User: The target is a DUF192 domain-containing protein from Archaea.

Target sequence: MKITKNNKLIADKVCDCKSWKSFFGLRFRAGFKPFNAFLIHMLPDSVLDSFFVHFNFTAVWLTAQGKVLKVEKCTPNHFYAQVKSQNLVLELPANNKAGIKIGDTLFFQTAK

Starting binder: SRRQLRKLLKRMQEQDKMATEFLKKAEKKYEKEGSEEIKEEIEELKYHLREHKKGIEILKEILN

Folding the sequences together gives this model.
Amino acid sequence: MKITKNNKLIADKVCDCKSWKSFFGLRFRAGFKPFNAFLIHMLPDSVLDSFFVHFNFTAVWLTAQGKVLKVEKCTPNHFYAQVKSQNLVLELPANNKAGIKIGDTLFFQTAK
Amino acid sequence: SRRQLRKLLKRMQEQDKMATEFLKKAEKKYEKEGSEEIKEEIEELKYHLREHKKGIEILKEILN
């Protein structure tokens, strides 16, 4: 899966966390590899957490249409409050240079 | 908060049951088909499930 903003590539090896992958996310990983982003599917009343994640990361809350609702730098072993209209959370490396801002729209493309 | 940790524990326990069922299905599929893709999926799932179980025990200790 690929994700873009304004035709700029944000990530090209996105883990779309469906099925059993949604149970683990970033937990118990040494880092993002072999992926460079994780896409988490969030229920409207779900709370994001970083429990058992051993590194910092950037979380981007999105609507189902890919509109950016919130951007937050996350640290291990915390809970992060739900955001109104949340549907997805994009998790990026803490040192990403994507420049994602509230109000941006991200586009998702299935990898070949 | 302890309330959020209890909710997390319950969620992880439910996820453990579901992941175990996925593993059983993947192992049966590998026995029939023998593909490298299925084998790698099984090894990845086994690793995460093993670590996830350790996480469950850690949460139980925190909450006792």

Model: All structures and binding effects discussed here are inferred by computation, not observed in experiments.

User: Suppose someone swaps in L8→D. Is that an upgrade for binding?

Model: No, it is predicted to be a large downgrade. L8, in the binder's first helix, rests against the target's F51 and F79, and with aspartate there the binder has no reliably modelled position on the target. A short, charged side chain probably cannot replace leucine against these aromatic rings. The starting design remains the parent.

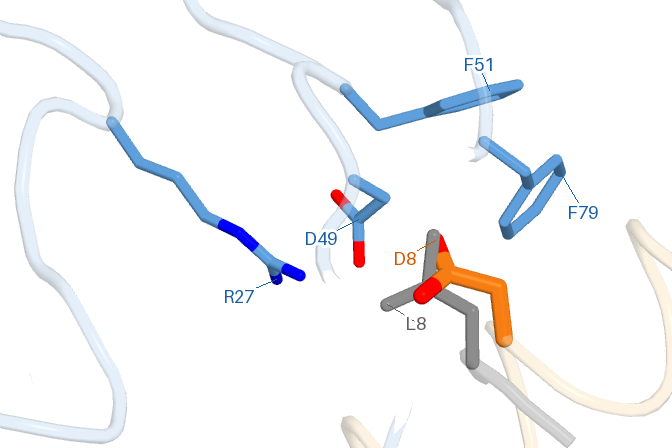
L8→D near the target's R27, D49, F51 and F79, with the old side chain in gray, the new one in orange and target residues in blue. These views use one predicted model apiece and draw its polar contacts as dashes; only those that persist from model to model count as bonds in the text.

User: With E41→D, does the binder hold onto the target any differently?

Model: Not really; the predicted hold is much the same. E41, in the second helix, lies against the target's W20 and hydrogen bonds to it. The shorter aspartate keeps the contact but loses the bond, which suggests that the bond contributes little. The parent stays.

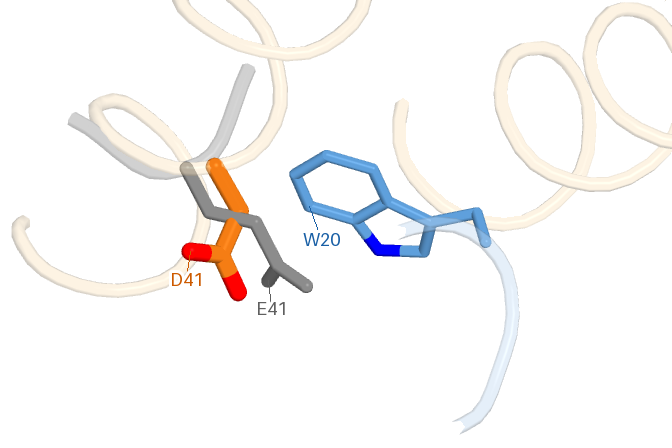
E41→D beside the target's W20.

User: Tell me whether L5→V affects binding.

Model: It doesn't appear to in the predictions. L5, in the first helix, touches the target's F51 and F79, while the smaller valine makes no lasting contact. The binder's K7 now reaches F79, and its R11 meets the target's V47 and hydrogen bonds to that backbone. Meanwhile, the binder's Y47 loses its backbone bond to the target's F28, and its I58 leaves the target's F52. These shifts may cancel out, and the mutation is not kept.

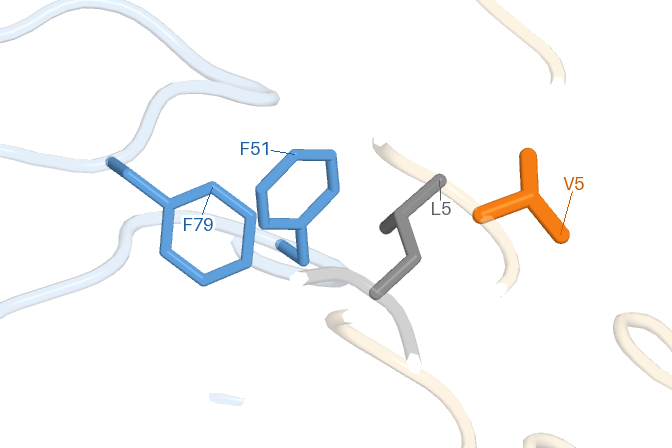
L5→V with the target's F51 and F79.

User: Does F22→L hurt binding?

Model: No, predicted binding is essentially unchanged. The binder's F22, in the first helix, touches the target's W20 and F23. Leucine retains only W20, while the binder's L8 picks up the target's D49. A smaller hydrophobic side chain seems sufficient here, but the parent keeps its phenylalanine.

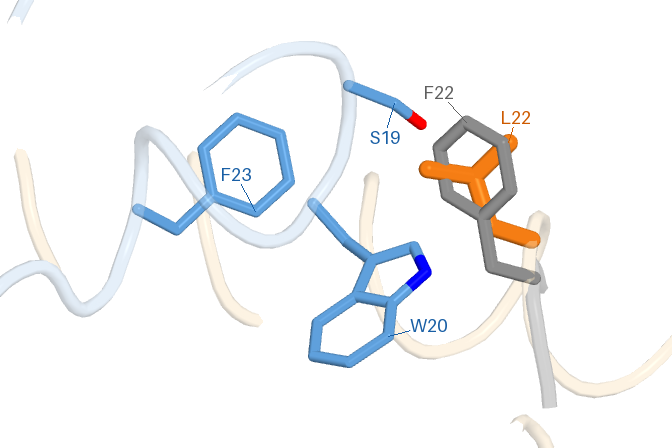
The binder's F22→L near the target's S19, W20 and F23.

User: Would R11→P be an upgrade?

Model: No, a predicted downgrade. R11, in the first helix, forms a salt bridge with the target's D49, though it also sits near the like-charged R27. Proline makes no stable contact, and the binder's L5 and I58 lose the target's F79 and F52, respectively. New polar links from the binder's Q15 and H52 to the target's R27, and from its E44 to the target's R29, evidently do not compensate. Proline lacks the backbone hydrogen a helix needs, so distortion may add to the cost. The parent keeps R11.

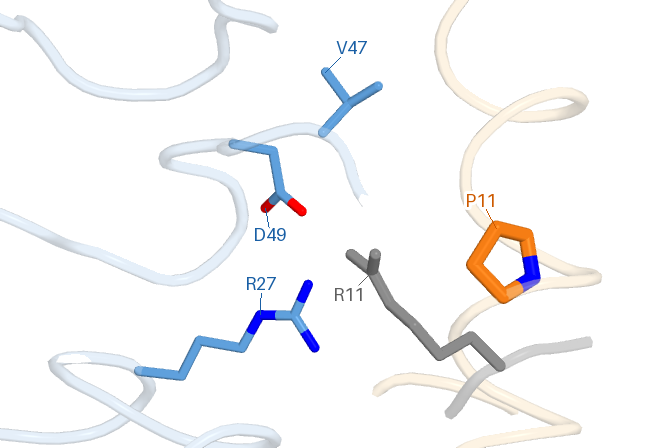
R11→P near the target's R27, V47 and D49.

User: If we swap in Q15→M, does the hold change?

Model: Yes, the binder is predicted to hold on better. Both side chains lie against the target's F23 from the first helix, but methionine replaces a polar amide with a flexible, nonpolar end that plausibly suits the ring better. Elsewhere, the binder's A19 moves from the target's F23 to F24, its L8 gains the target's D49, and its E44 forms a salt bridge with the target's K21. This candidate becomes the parent.

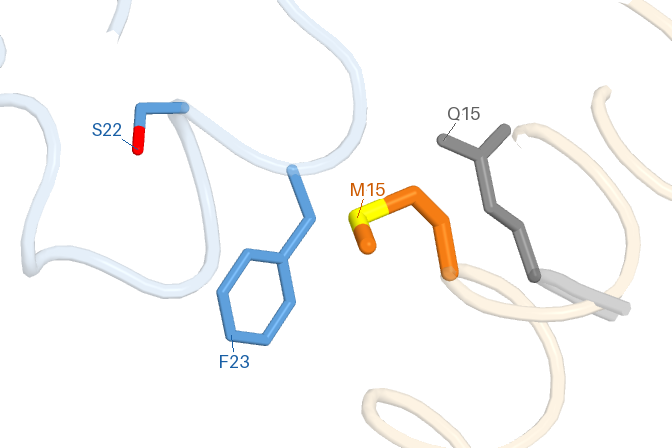
Q15→M beside the target's S22 and F23.

User: Tell me whether H48→N affects binding in this parent.

Model: It seems to: predicted binding weakens. Position 48, in the second helix, touches the target's F24 with either side chain. However, the binder's A19, L45 and L49 all lose contact with that ring. In this setting, the smaller residue may loosen the surrounding fit, so the parent keeps H48.

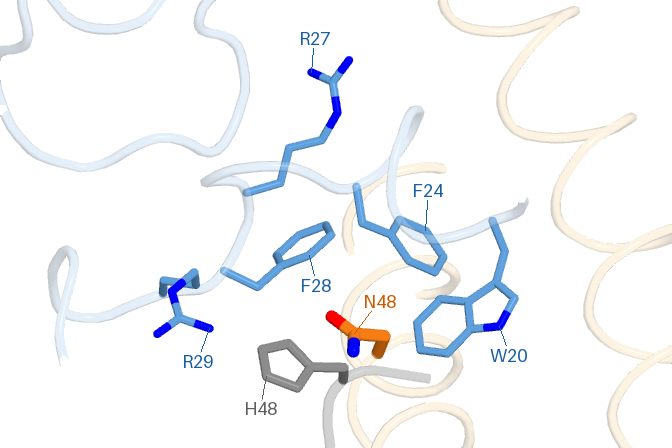
H48→N among the target's W20, F24, R27, F28 and R29.

User: Does the binder's K28→E hurt binding?

Model: No, computed binding stays about level. Neither lysine nor glutamate at this first-helix position keeps in touch with the target, which probably explains why reversing the charge matters so little. The parent is unchanged.

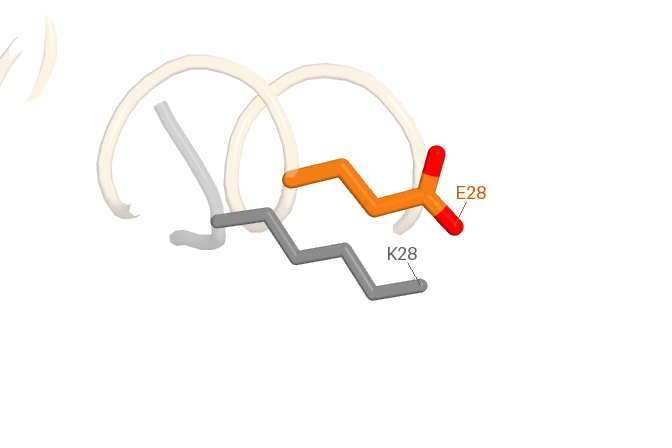
The binder's K28→E, with no target residue near enough to draw.

User: Suppose someone swaps in H52→N. Is that an upgrade?

Model: Yes, a predicted upgrade. In the second helix, asparagine keeps histidine's contact with the target's F24, and the differences appear along the first helix. The binder's L8, R11 and M12 all gain the target's F23, while L8 gives up the target's F79, M18 its F23 and A19 its F24. The smaller side chain may let the binder settle more favorably around F23. The new parent carries Q15→M + H52→N.

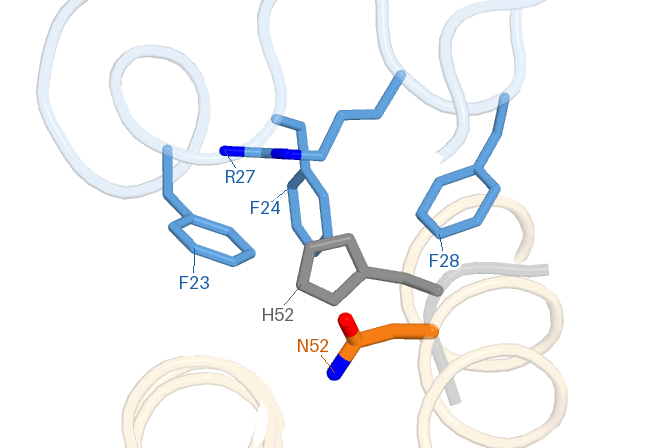
H52→N near the target's F23, F24, R27 and F28.

User: With L5→Y, does the binder hold on any differently?

Model: Yes, its predicted hold weakens. Tyrosine touches the target's F51 and F79 just as leucine does, so the contacts alone don't explain the loss. Since valine is tolerated, the ring's bulk or its polar hydroxyl may be the problem. The parent retains L5.

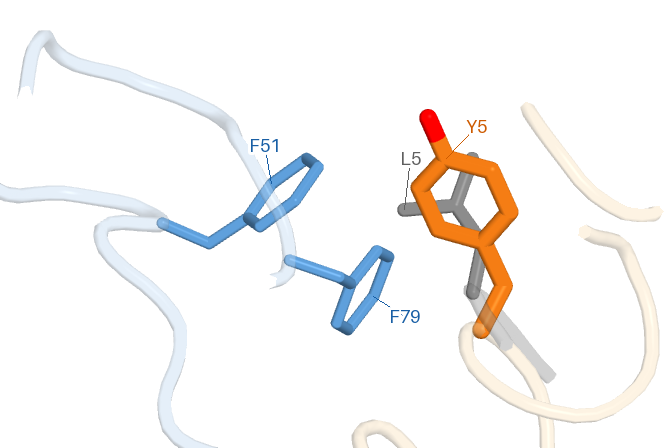
L5→Y against the target's F51 and F79.

User: Tell me whether H48→N affects binding now that the parent has N52.

Model: It seems to: predicted binding improves. Histidine here touches the target's W20 and F24. Asparagine keeps only F24, and the binder's E41 regains contact with W20. The earlier losses around F24 do not show up this time.

The parents in these H48→N comparisons differ only at binder position 52, about a helical turn away, so the effect appears to depend on that neighbor. Perhaps the asparagines fit well together, though the contacts don't establish why. The parent becomes Q15→M + H48→N + H52→N.

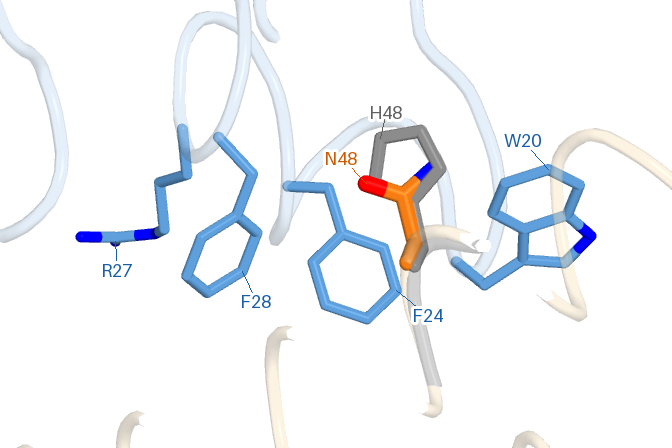
H48→N near the target's W20, F24, R27 and F28.

User: Does G55→K hurt binding?

Model: Yes, it is predicted to hurt. G55, in the second helix, only grazes the target's F52, whereas lysine reaches both F28 and F52. The first helix changes partners too: L5 loses the target's F51 and F79, and L8 trades the target's F23 for F52. The binder's K7 gains F79, and its R11 bonds to the backbone of the target's V47. A long, charged side chain between aromatic rings may push the binder into a poorer fit. Glycine stays.

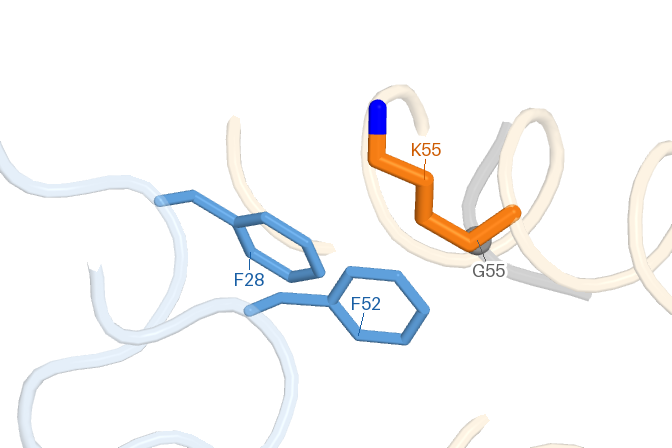
G55→K beside the target's F28 and F52.

User: Would L5→I be an upgrade?

Model: No, more of a wash in the predictions. Isoleucine keeps the target's F79 but loses F51, while the binder's R11 recovers its salt bridge with the target's D49. Taken with valine and tyrosine, this suggests that position 5 accepts modest aliphatic side chains without needing every contact leucine makes. The parent stands.

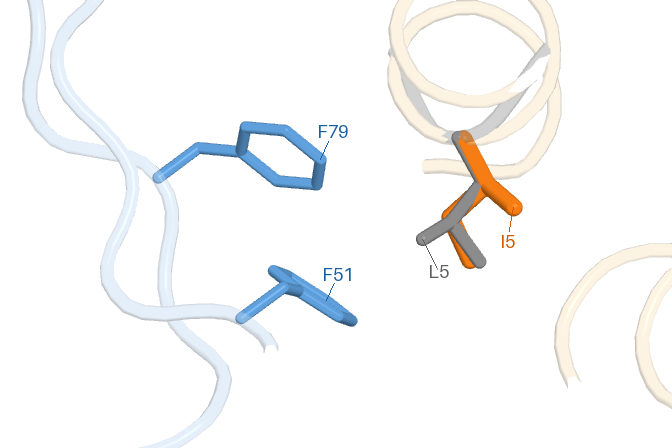
L5→I with the target's F51 and F79.

User: If we swap E41→D into this parent, is the hold any different?

Model: Not really; it is modelled as about the same. Glutamate lies against the target's W20, while aspartate forms a salt bridge with the target's K21 instead. Either acid seems acceptable in both parents tested, and E41 is retained.

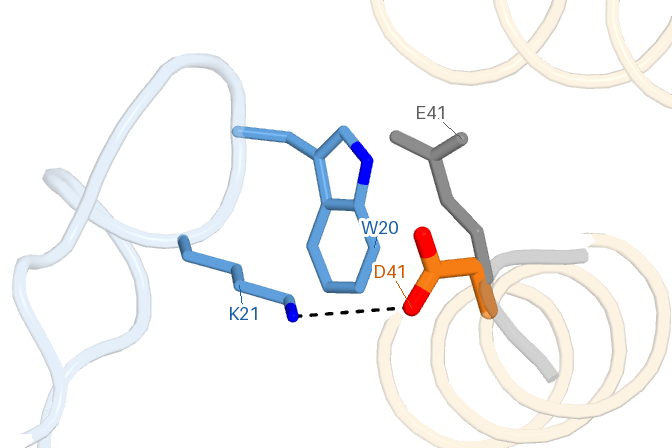
E41→D near the target's W20 and K21.

User: Tell me whether M12→F affects binding.

Model: It doesn't appear to, as computed. M12, in the first helix, touches the target's F23 and F52. Phenylalanine keeps both and adds the target's R27, while the binder's L8 shifts from F23 to the target's F79. There seems to be room for a ring, but no clear benefit, so the parent keeps methionine.

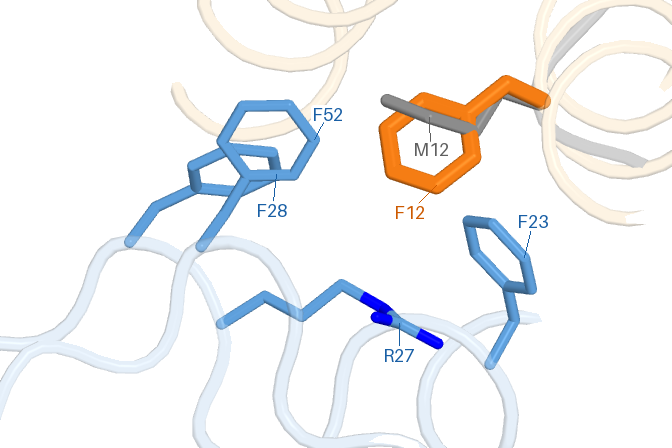
M12→F among the target's F23, R27, F28 and F52.

User: Does E43→D hurt binding?

Model: No, the prediction is essentially unchanged. This second-helix position has no persistent target contact with either acid, so shortening it probably leaves the interface undisturbed. The mutation is not carried forward.

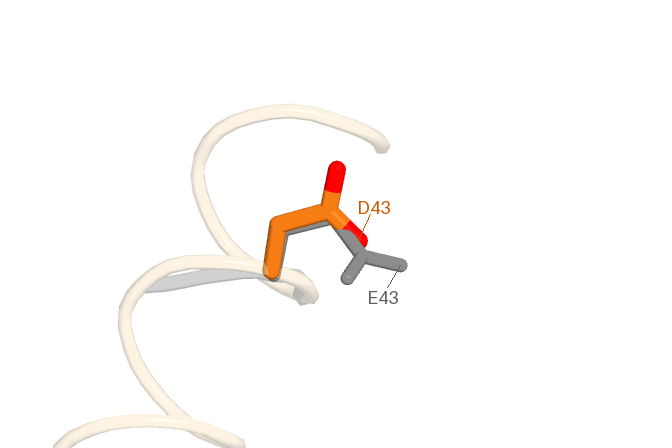
E43→D, with no target residue close enough to show.

User: Which design comes out best overall?

Model: The one carrying Q15→M + H48→N + H52→N. It has a confidently modelled interface and is predicted to bind far better than the starting design.

Final binder: SRRQLRKLLKRMQEMDKMATEFLKKAEKKYEKEGSEEIKEEIEELKYNLRENKKGIEILKEILN

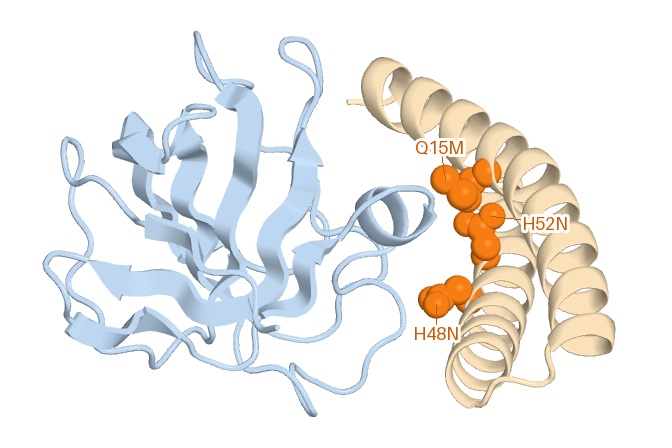
The whole final complex, with the target in pale blue, the binder in pale orange and the side chains changed by Q15→M + H48→N + H52→N as orange spheres.

User: What does this target want from a binder?

Model: The predictions favor nonpolar coverage of its aromatic residues. On the binder's first helix, that means leucine at 8 against the target's F23 and F51, and methionine at 15, which finally touches W20, F23 and F24. Position 12 takes methionine or phenylalanine against the target's F23 and F52, and position 22 takes phenylalanine or leucine against W20. Position 5, beside the target's F51 and F79, accepts leucine, isoleucine or valine.

On the second helix, the predictions favor compact asparagines at 48 and 52 around the target's F24 and F28, with N48 helping only when N52 is present. Glycine is preferred to lysine at 55. In the model, the binder's L45 covers the target's W20, its I58 and L59 meet F52, its Y47 bonds to the backbone of F28, and its E44 pairs with K21, although none of these positions is tested by mutation. Either acid serves at binder position 41, and the swaps at 28 and 43 matter little.

The predictions argue most strongly against aspartate at binder position 8, and also against proline at 11, tyrosine at 5, lysine at 55, and asparagine at 48 while 52 remains histidine.